# Designing a Minibinder for the Greasy Face of ScpB

Two phenylalanines, three positions apart in a helical stretch, mark the surface this binder is meant to cover. They belong to ScpB, an SMC-Scp complex subunit from the Parcubacteria group, whose relatives help bacteria organize and segregate their chromosomes. Many leucines share the site, along with a few charged residues. The binder is a 71-residue helical minibinder.

Nothing here was measured: the structures are modelled, and each shift in binding is read from how convincing the predicted interface looks for that variant.

Target sequence: MSTVSKIESLLFISHQPLSVKKLASLIGAQSAEIKEAIEQLTQKYNQKDSGVILQKIGHSVHLVTAGDNAKLVKDYIKDETTGELTRPSLEALTIIAYRGPITKYELEQIRGVNCSLILRNLLMRGLIEANEDKKKMTTYYQITHEFLKFLGLAESRELPNFEQLHSHEVMQKLIDQNTQSSE

Starting binder sequence: GETVEEKFERLERQLEKVKRLIAEGASKRRIKRAKRKLYRLARKTYRSISDLESIKRAFQTAVEILLVDLQ

Here is the predicted structure of the unmutated complex.
Amino acid sequence: MSTVSKIESLLFISHQPLSVKKLASLIGAQSAEIKEAIEQLTQKYNQKDSGVILQKIGHSVHLVTAGDNAKLVKDYIKDETTGELTRPSLEALTIIAYRGPITKYELEQIRGVNCSLILRNLLMRGLIEANEDKKKMTTYYQITHEFLKFLGLAESRELPNFEQLHSHEVMQKLIDQNTQSSE
Amino acid sequence: GETVEEKFERLERQLEKVKRLIAEGASKRRIKRAKRKLYRLARKTYRSISDLESIKRAFQTAVEILLVDLQ
């Protein structure tokens, strides 16, 4: 896969701007190559009718929604945080509560579906938090201390049936069963 | 229509019914049918909530549903 493709994927999944230096480290490429690839992505995204643009912030870049769609996006996000908590979001919250700290990749392996919007919803509601592991250059999710406190618990292992539901095999089987039924 | 509280009450009653059927050793077919109703009620109830207290209640019922699915 090209350097352009690799950068695009990292920016798509990232919750925050990534520096040229960080991208170079993650991909194993020289900064000059990263900068050239960023220019290609700028030309790809920053067009008149694009809904997604590449934003430069200092020495960092981020994929963001187009400013012309700001009201549309704000209204959609407002509905997500003030409206309905869906069953898929509750399933993800439960998995994160029992299996956290957990990566997006690990959550998606258990759920069998993309979890980007679900994670964003849970983050915006203050039910989960994201933490970076510098060594592995990945993001882990876990329930917030505030949510644990609201449940009356000091830590996740106090959750009901923790040992049973903490098992990856058990959680995977439950999610596979519910996802396939399309309920 | 039905209030959020009424939806939770129905959901929780159905959850207790499924638990009771499992404890009594009811047939797999009867338990499966009761579980399908449970999932339907859960979906309807969860779509109606946004406040933190209701989210806690929904989380607690979601855990209970996962536990009955193990049996």

The two phenylalanines are Phe147 and Phe150 of the target. Leu90, Leu93, Leu127, Leu165 and Leu174 supply much of the surrounding grease, while Arg87, Glu84 and Glu91 add charge. Each variant below is built on the parent sequence, meaning the best design so far, and is compared with it.

## 1. Leu52→Met

The first mutation is in the binder's third helix. The starting design has no reliably modelled placement on the target, so the contacts of the old Leu52 are unknown.

The variant is predicted to bind more tightly, and becomes the parent sequence. Met52 now rests against target Leu127 and Phe150. Methionine is long, flexible and nonpolar, which probably suits this greasy pair.

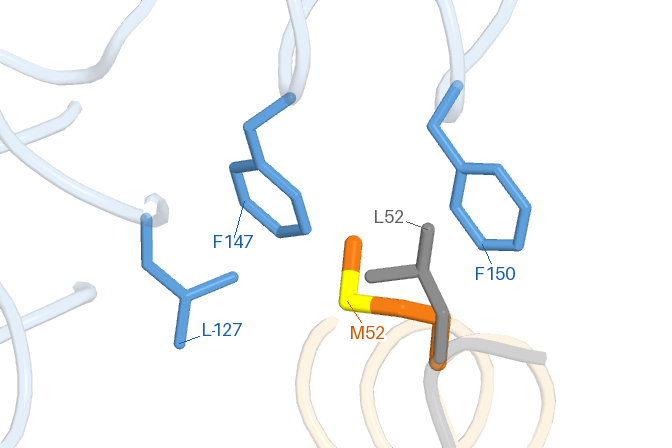
Binder Leu52→Met beside target Leu127, Phe147 and Phe150, with the old side chain in gray, the new one in orange and the target's residues in blue. Only one of the repeated predictions is pictured each time, with dashes for its possible hydrogen bonds; the text goes by what most predictions agree on, which may be fewer bonds.

## 2. Ser48→Ala, Phe59→Ile and Leu66→Tyr

Three mutations arrive together. Ser48, in the loop before helix 3, has no lasting contact with the target. Phe59, in helix 3, nestles among target Leu93, Thr94, Ala97, Phe147, Leu151 and Leu159. Leu66, further along that helix, touches target Leu165 and Leu174.

This variant is predicted to bind far more weakly, so the parent sequence stands. The model no longer places the binder with confidence, leaving no new contacts to read. Losing the broad ring of Phe59 may contribute, but the three changes cannot be separated.

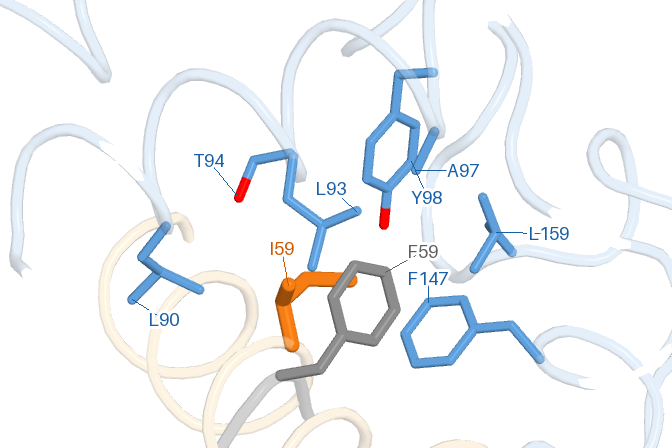
Binder Phe59→Ile, shown with target Leu90, Leu93, Thr94, Ala97, Tyr98, Phe147 and Leu159.

## 3. Tyr39→Arg

Tyr39 lies in the binder's second helix, where its ring sits against target Arg87. The mutation replaces that ring with a long, positively charged chain.

Predicted binding is weaker, and the parent sequence is kept. Since the variant has no trustworthy placement, its contacts cannot explain the loss.

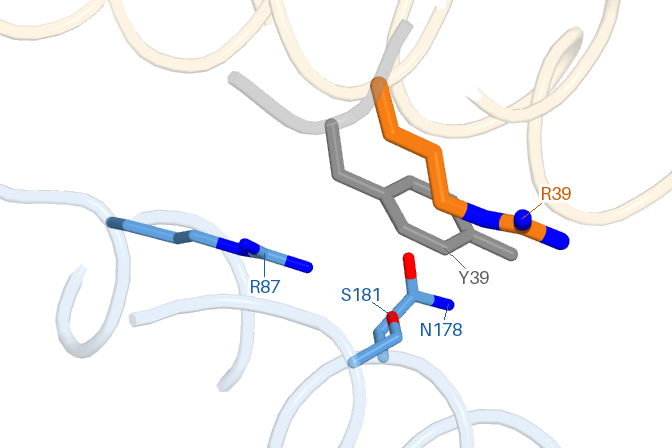
Binder Tyr39→Arg, shown with target Arg87, Asn178 and Ser181.

## 4. Ala62→Leu

Ala62 is in helix 3 and only grazes target Thr94. Leucine offers a larger nonpolar side chain at the same spot.

The model sees essentially no change in binding, and the mutation is not carried forward. Leu62 does reach target Leu90 and Glu91, yet these added contacts bring no predicted gain, and the contacts alone do not say why.

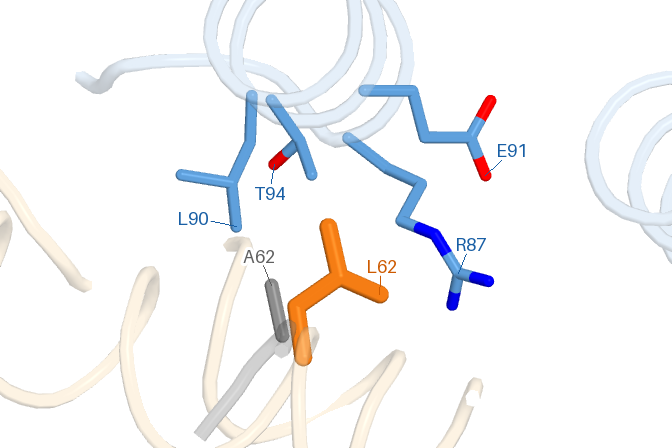
Binder Ala62→Leu, shown with target Arg87, Leu90, Glu91 and Thr94.

## 5. Tyr46→Phe, Ala58→Gly and Leu66→Ala

All three mutations remove atoms. Tyr46, in helix 2, touches target Arg87 and Leu90. Ala58, in helix 3, also meets Leu90, and Leu66 lies against target Leu165 and Leu174.

The variant is predicted to bind far more weakly; the parent sequence remains in place. No dependable pose survives. Lost nonpolar bulk is a reasonable suspect, but the blame cannot be assigned to one position.

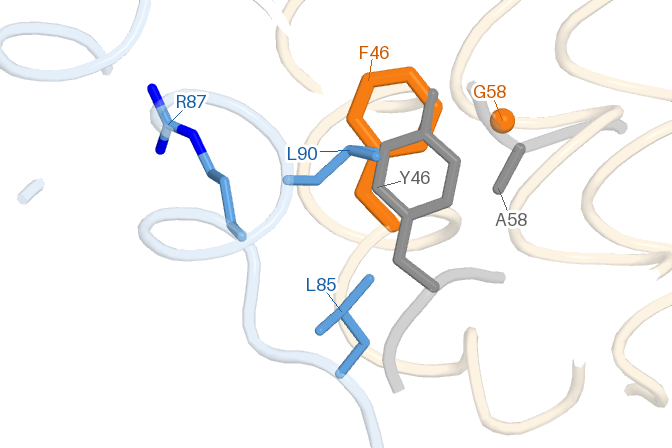
Binder Tyr46→Phe and Ala58→Gly, shown with target Leu85, Arg87 and Leu90.

## 6. Tyr46→Ile

Here Tyr46 changes alone. In the parent sequence its side chain spans two different neighbors, the charged Arg87 and the greasy Leu90 of the target. Isoleucine is nonpolar too, but has neither ring nor hydroxyl.

Binding is predicted to be far weaker, and the mutation is dropped. The model cannot settle the variant on the target. An aromatic, partly polar side chain probably serves this mixed pair better than a purely aliphatic one.

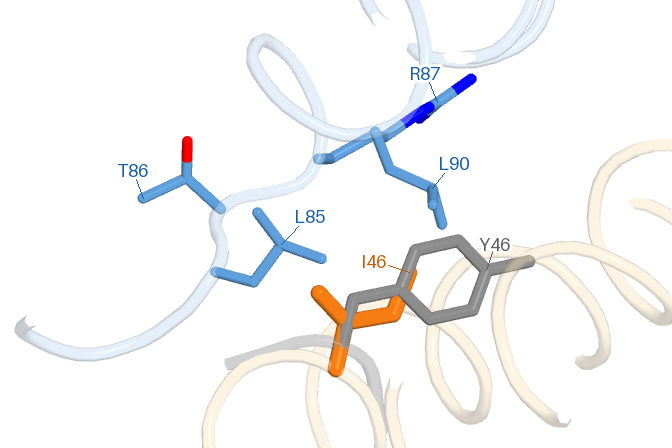
Binder Tyr46→Ile, shown with target Leu85, Thr86, Arg87 and Leu90.

## 7. Arg47→Lys

Arg47, next along helix 2, makes only a light contact with target Glu84. Lysine keeps the positive charge in a different shape.

Predicted binding holds level, so the parent sequence keeps its arginine. Lys47 brushes target Gly83, Glu84 and Leu85, all lightly. The conserved charge near Glu84 likely explains why little changes.

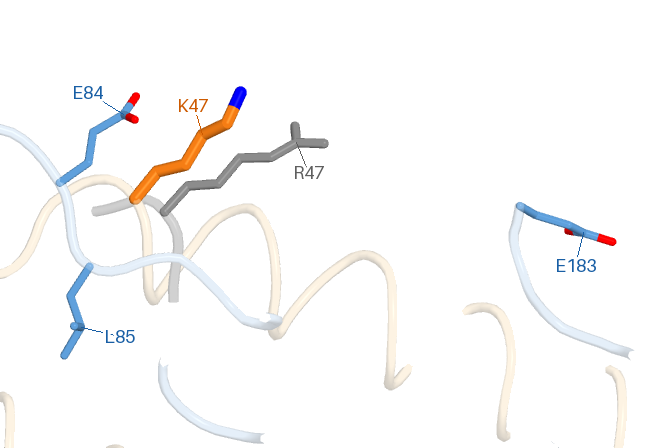
Binder Arg47→Lys, shown with target Glu84, Leu85 and Glu183.

## 8. Glu53→Asn, Ile55→Val and Leu66→Ile

These three mutations are spread along helix 3. Glu53 lies against target Phe150, Ile55 against target Leu85 and Leu127, and Leu66 against target Leu165 and Leu174. Each replacement is fairly close in size to the original.

Even so, the variant is predicted to bind far more weakly, and the parent sequence is retained. With no confident placement to inspect and three positions altered, the cause stays open.

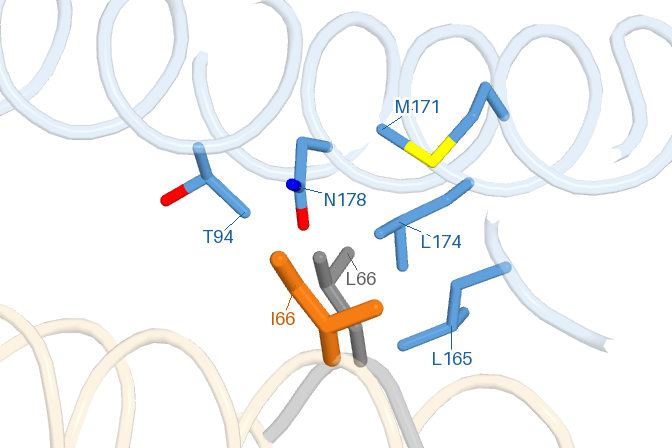
Binder Leu66→Ile, shown with target Thr94, Leu165, Met171, Leu174 and Asn178.

## 9. Lys56→Val, Phe59→Ser and Asp69→Thr

Again helix 3 takes every mutation. Lys56 rests against target Phe150 and Leu151. Phe59 fills its place among target Leu93, Thr94, Ala97, Phe147, Leu151 and Leu159. Asp69 scarcely meets target Gln177.

The model predicts far weaker binding, and nothing is carried forward. The complex loses its confident pose. Swapping a large ring for small, polar serine in greasy surroundings is a likely contributor, though the other two changes may also matter.

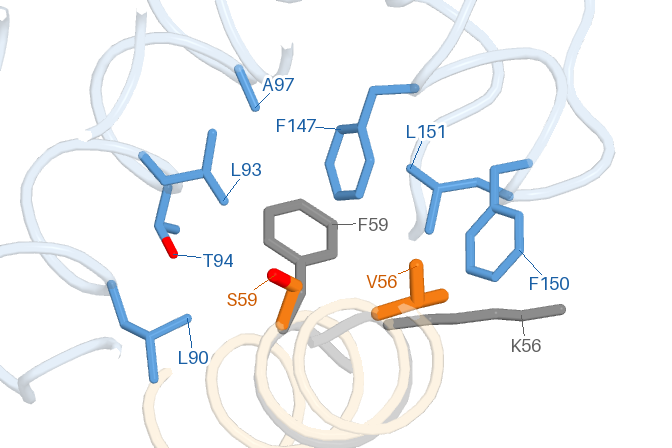
Binder Phe59→Ser and Lys56→Val, laid onto the earlier design's pose, with target Leu90, Leu93, Thr94, Ala97, Phe147, Phe150 and Leu151.

## 10. Ala58→Lys

Ala58 presses its small side chain against target Leu90. This single mutation puts a long, charged one there instead.

Predicted binding falls sharply, so alanine stays in the parent sequence. The variant has no reliable placement. Lysine's bulk and charge are probably a poor match for the space beside a leucine.

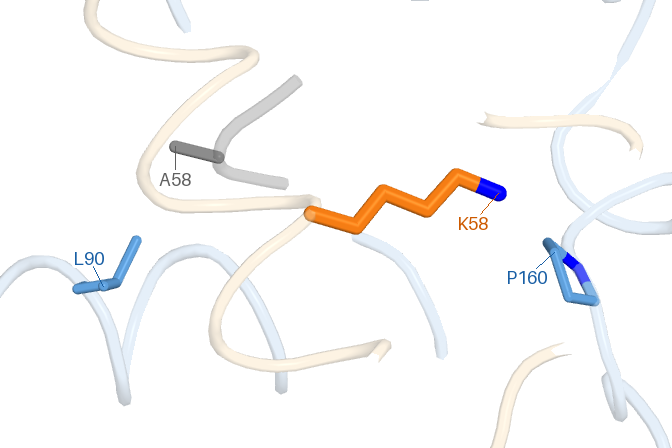
Binder Ala58→Lys, shown with target Leu90 and Pro160.

## 11. Ile49→Leu, Ala62→Leu and Leu67→Ile

Ile49, in the loop before helix 3, touches target Leu85. Ala62 skims target Thr94. Leu67, late in helix 3, lies against target Asn161 and Leu165.

Together the mutations are predicted to bind more tightly, and all three enter the parent sequence. Leu49 still touches Leu85, and its backbone now hydrogen-bonds with that residue's backbone. Leu62 meets target Leu90 and Glu91; Ile67 meets Pro160 and Asn161. Elsewhere, binder Tyr39 reaches target Ser181 and the side chain of Arg43 hydrogen-bonds to the backbone of Ser182, while Leu70 lets go of Val170. The extra backbone bond may help, but the gain belongs to the set; Ala62→Leu alone had made no difference.

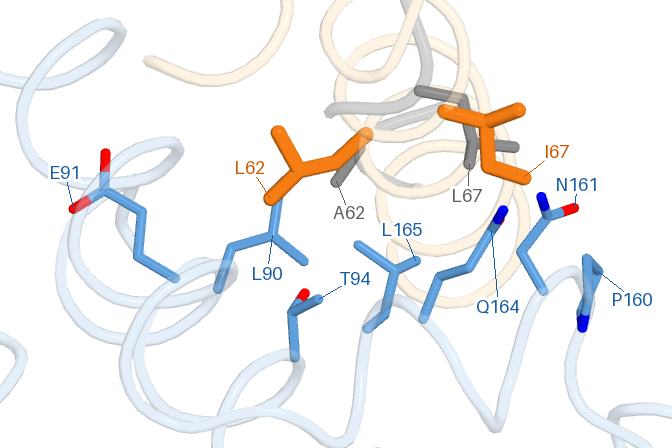
Binder Leu67→Ile and Ala62→Leu, shown with target Leu90, Glu91, Thr94, Pro160, Asn161, Gln164 and Leu165.

## 12. Tyr39→Lys

Position 39 in helix 2 is revisited on the new background, where Tyr39 touches target Ser181. Lysine is charged and flexible, without a ring.

The variant is predicted to bind more tightly and becomes the parent sequence. Lys39 itself has no lasting contact with the target. Binder Arg43 leaves Ser182 and Leu62 leaves Glu91, but Leu62 gains target Leu174, and Leu66 gains Leu165 and Val170. How a residue that touches nothing would cause these shifts is not clear from the contacts. Positive charge alone is no answer, since arginine was predicted to weaken the earlier parent.

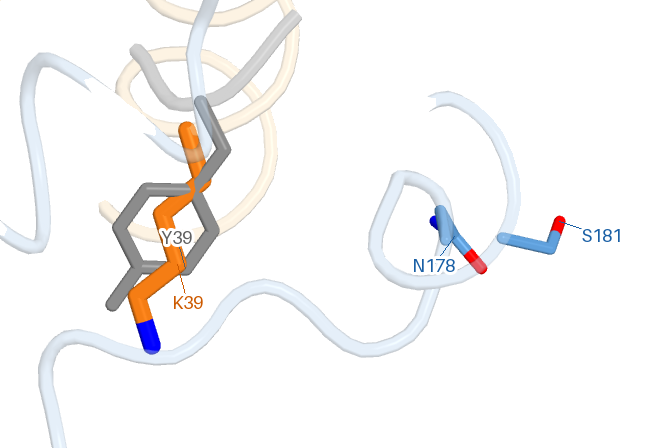
Binder Tyr39→Lys, shown with target Asn178 and Ser181.

## 13. Leu62→His

Leu62 now lies against target Leu90 and Leu174. Histidine puts a more polar ring in its place.

Binding is predicted to be far weaker, and leucine is kept. His62 still meets Leu90 and adds Thr94, but loses Leu174. Nearby, Leu66 gives up target Leu165 and Val170, and Ile67 trades Leu165 for Pro160, while Leu70 picks up Leu174. Histidine's polarity probably fits poorly between two leucines.

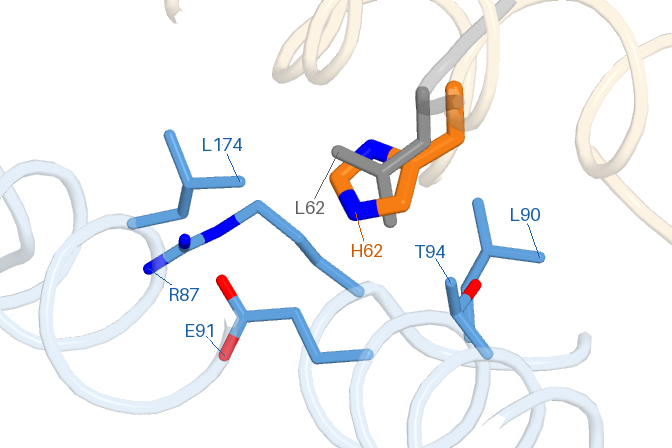
Binder Leu62→His, shown with target Arg87, Leu90, Glu91, Thr94 and Leu174.

## 14. Leu49→Pro, Leu62→Ala and Ile67→Leu

Leu49 shares a backbone hydrogen bond with target Leu85. Leu62 touches target Leu90 and Leu174, and Ile67 touches Asn161 and Leu165. The last two mutations restore the starting residues; proline at 49 is new.

The model predicts far weaker binding, and the parent sequence is unchanged. No confident pose remains. Proline restricts the backbone and its hydrogen bonding, so it is a natural suspect, though the set does not isolate it.

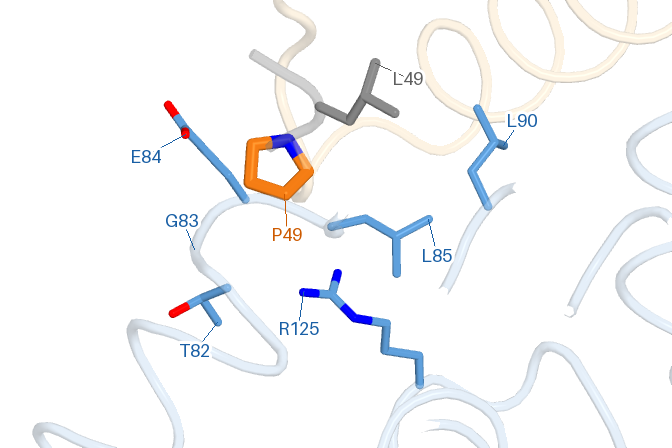
Binder Leu49→Pro, laid onto the earlier design's pose, with target Thr82, Gly83, Glu84, Leu85, Leu90 and Arg125.

## 15. Met52→Ile

Met52 sits against target Leu127, Phe147 and Phe150. Isoleucine is also nonpolar, but shorter and branched.

This variant, too, is predicted to bind far more weakly, and methionine stays. The binder loses its confident placement. The likely reason is that isoleucine cannot match methionine's reach and flexibility.

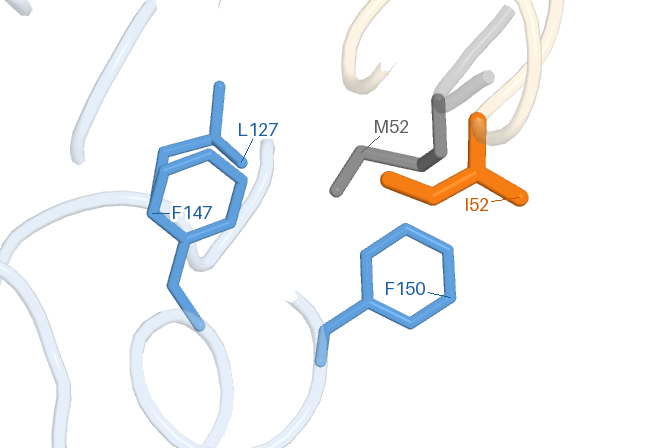
Binder Met52→Ile, shown with target Leu127, Phe147 and Phe150.

## The best design and what the target wants

The best design overall is the variant from section 12, carrying Tyr39→Lys, Ile49→Leu, Leu52→Met, Ala62→Leu and Leu67→Ile. It is predicted to bind far more tightly than the starting sequence.

Final binder sequence: GETVEEKFERLERQLEKVKRLIAEGASKRRIKRAKRKLKRLARKTYRSLSDMESIKRAFQTLVEILIVDLQ

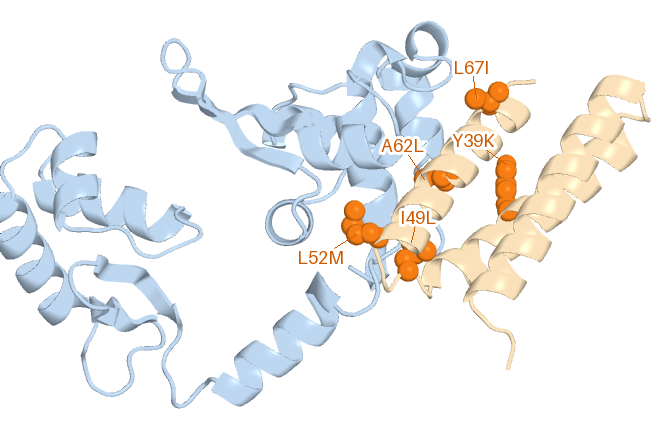
The whole final complex, with the target in pale blue, the binder in pale orange and the side chains that differ from the start as orange spheres.

The predictions favor a binder whose third helix lays a nonpolar stripe along the target. Its clearest anchor is position 52, where methionine beside Leu127, Phe147 and Phe150 does better than leucine or isoleucine. Position 58 favors small alanine against Leu90; lysine fails there alone. Position 62 wants a nonpolar side chain: alanine and leucine scored alike in one background, and histidine did badly in another.

Phe59 makes the broadest contact, and Leu66 covers Leu165, Val170 and Leu174. Keeping both is prudent, although every replacement tried at either position came with other changes. The same doubt covers Glu53, Ile55 and Lys56, and the case against proline at 49, where the backbone bonds to Leu85.

From helix 2, tyrosine at 46 suits Arg87 and Leu90, and isoleucine there is costly. Position 47 accepts either arginine or lysine near Glu84. Position 39 depends on its background, and its lysine seems to help without touching the target. What to avoid, on these predictions, is charge or bulk against Leu90 at position 58, polarity at 62, and loss of methionine's reach at 52.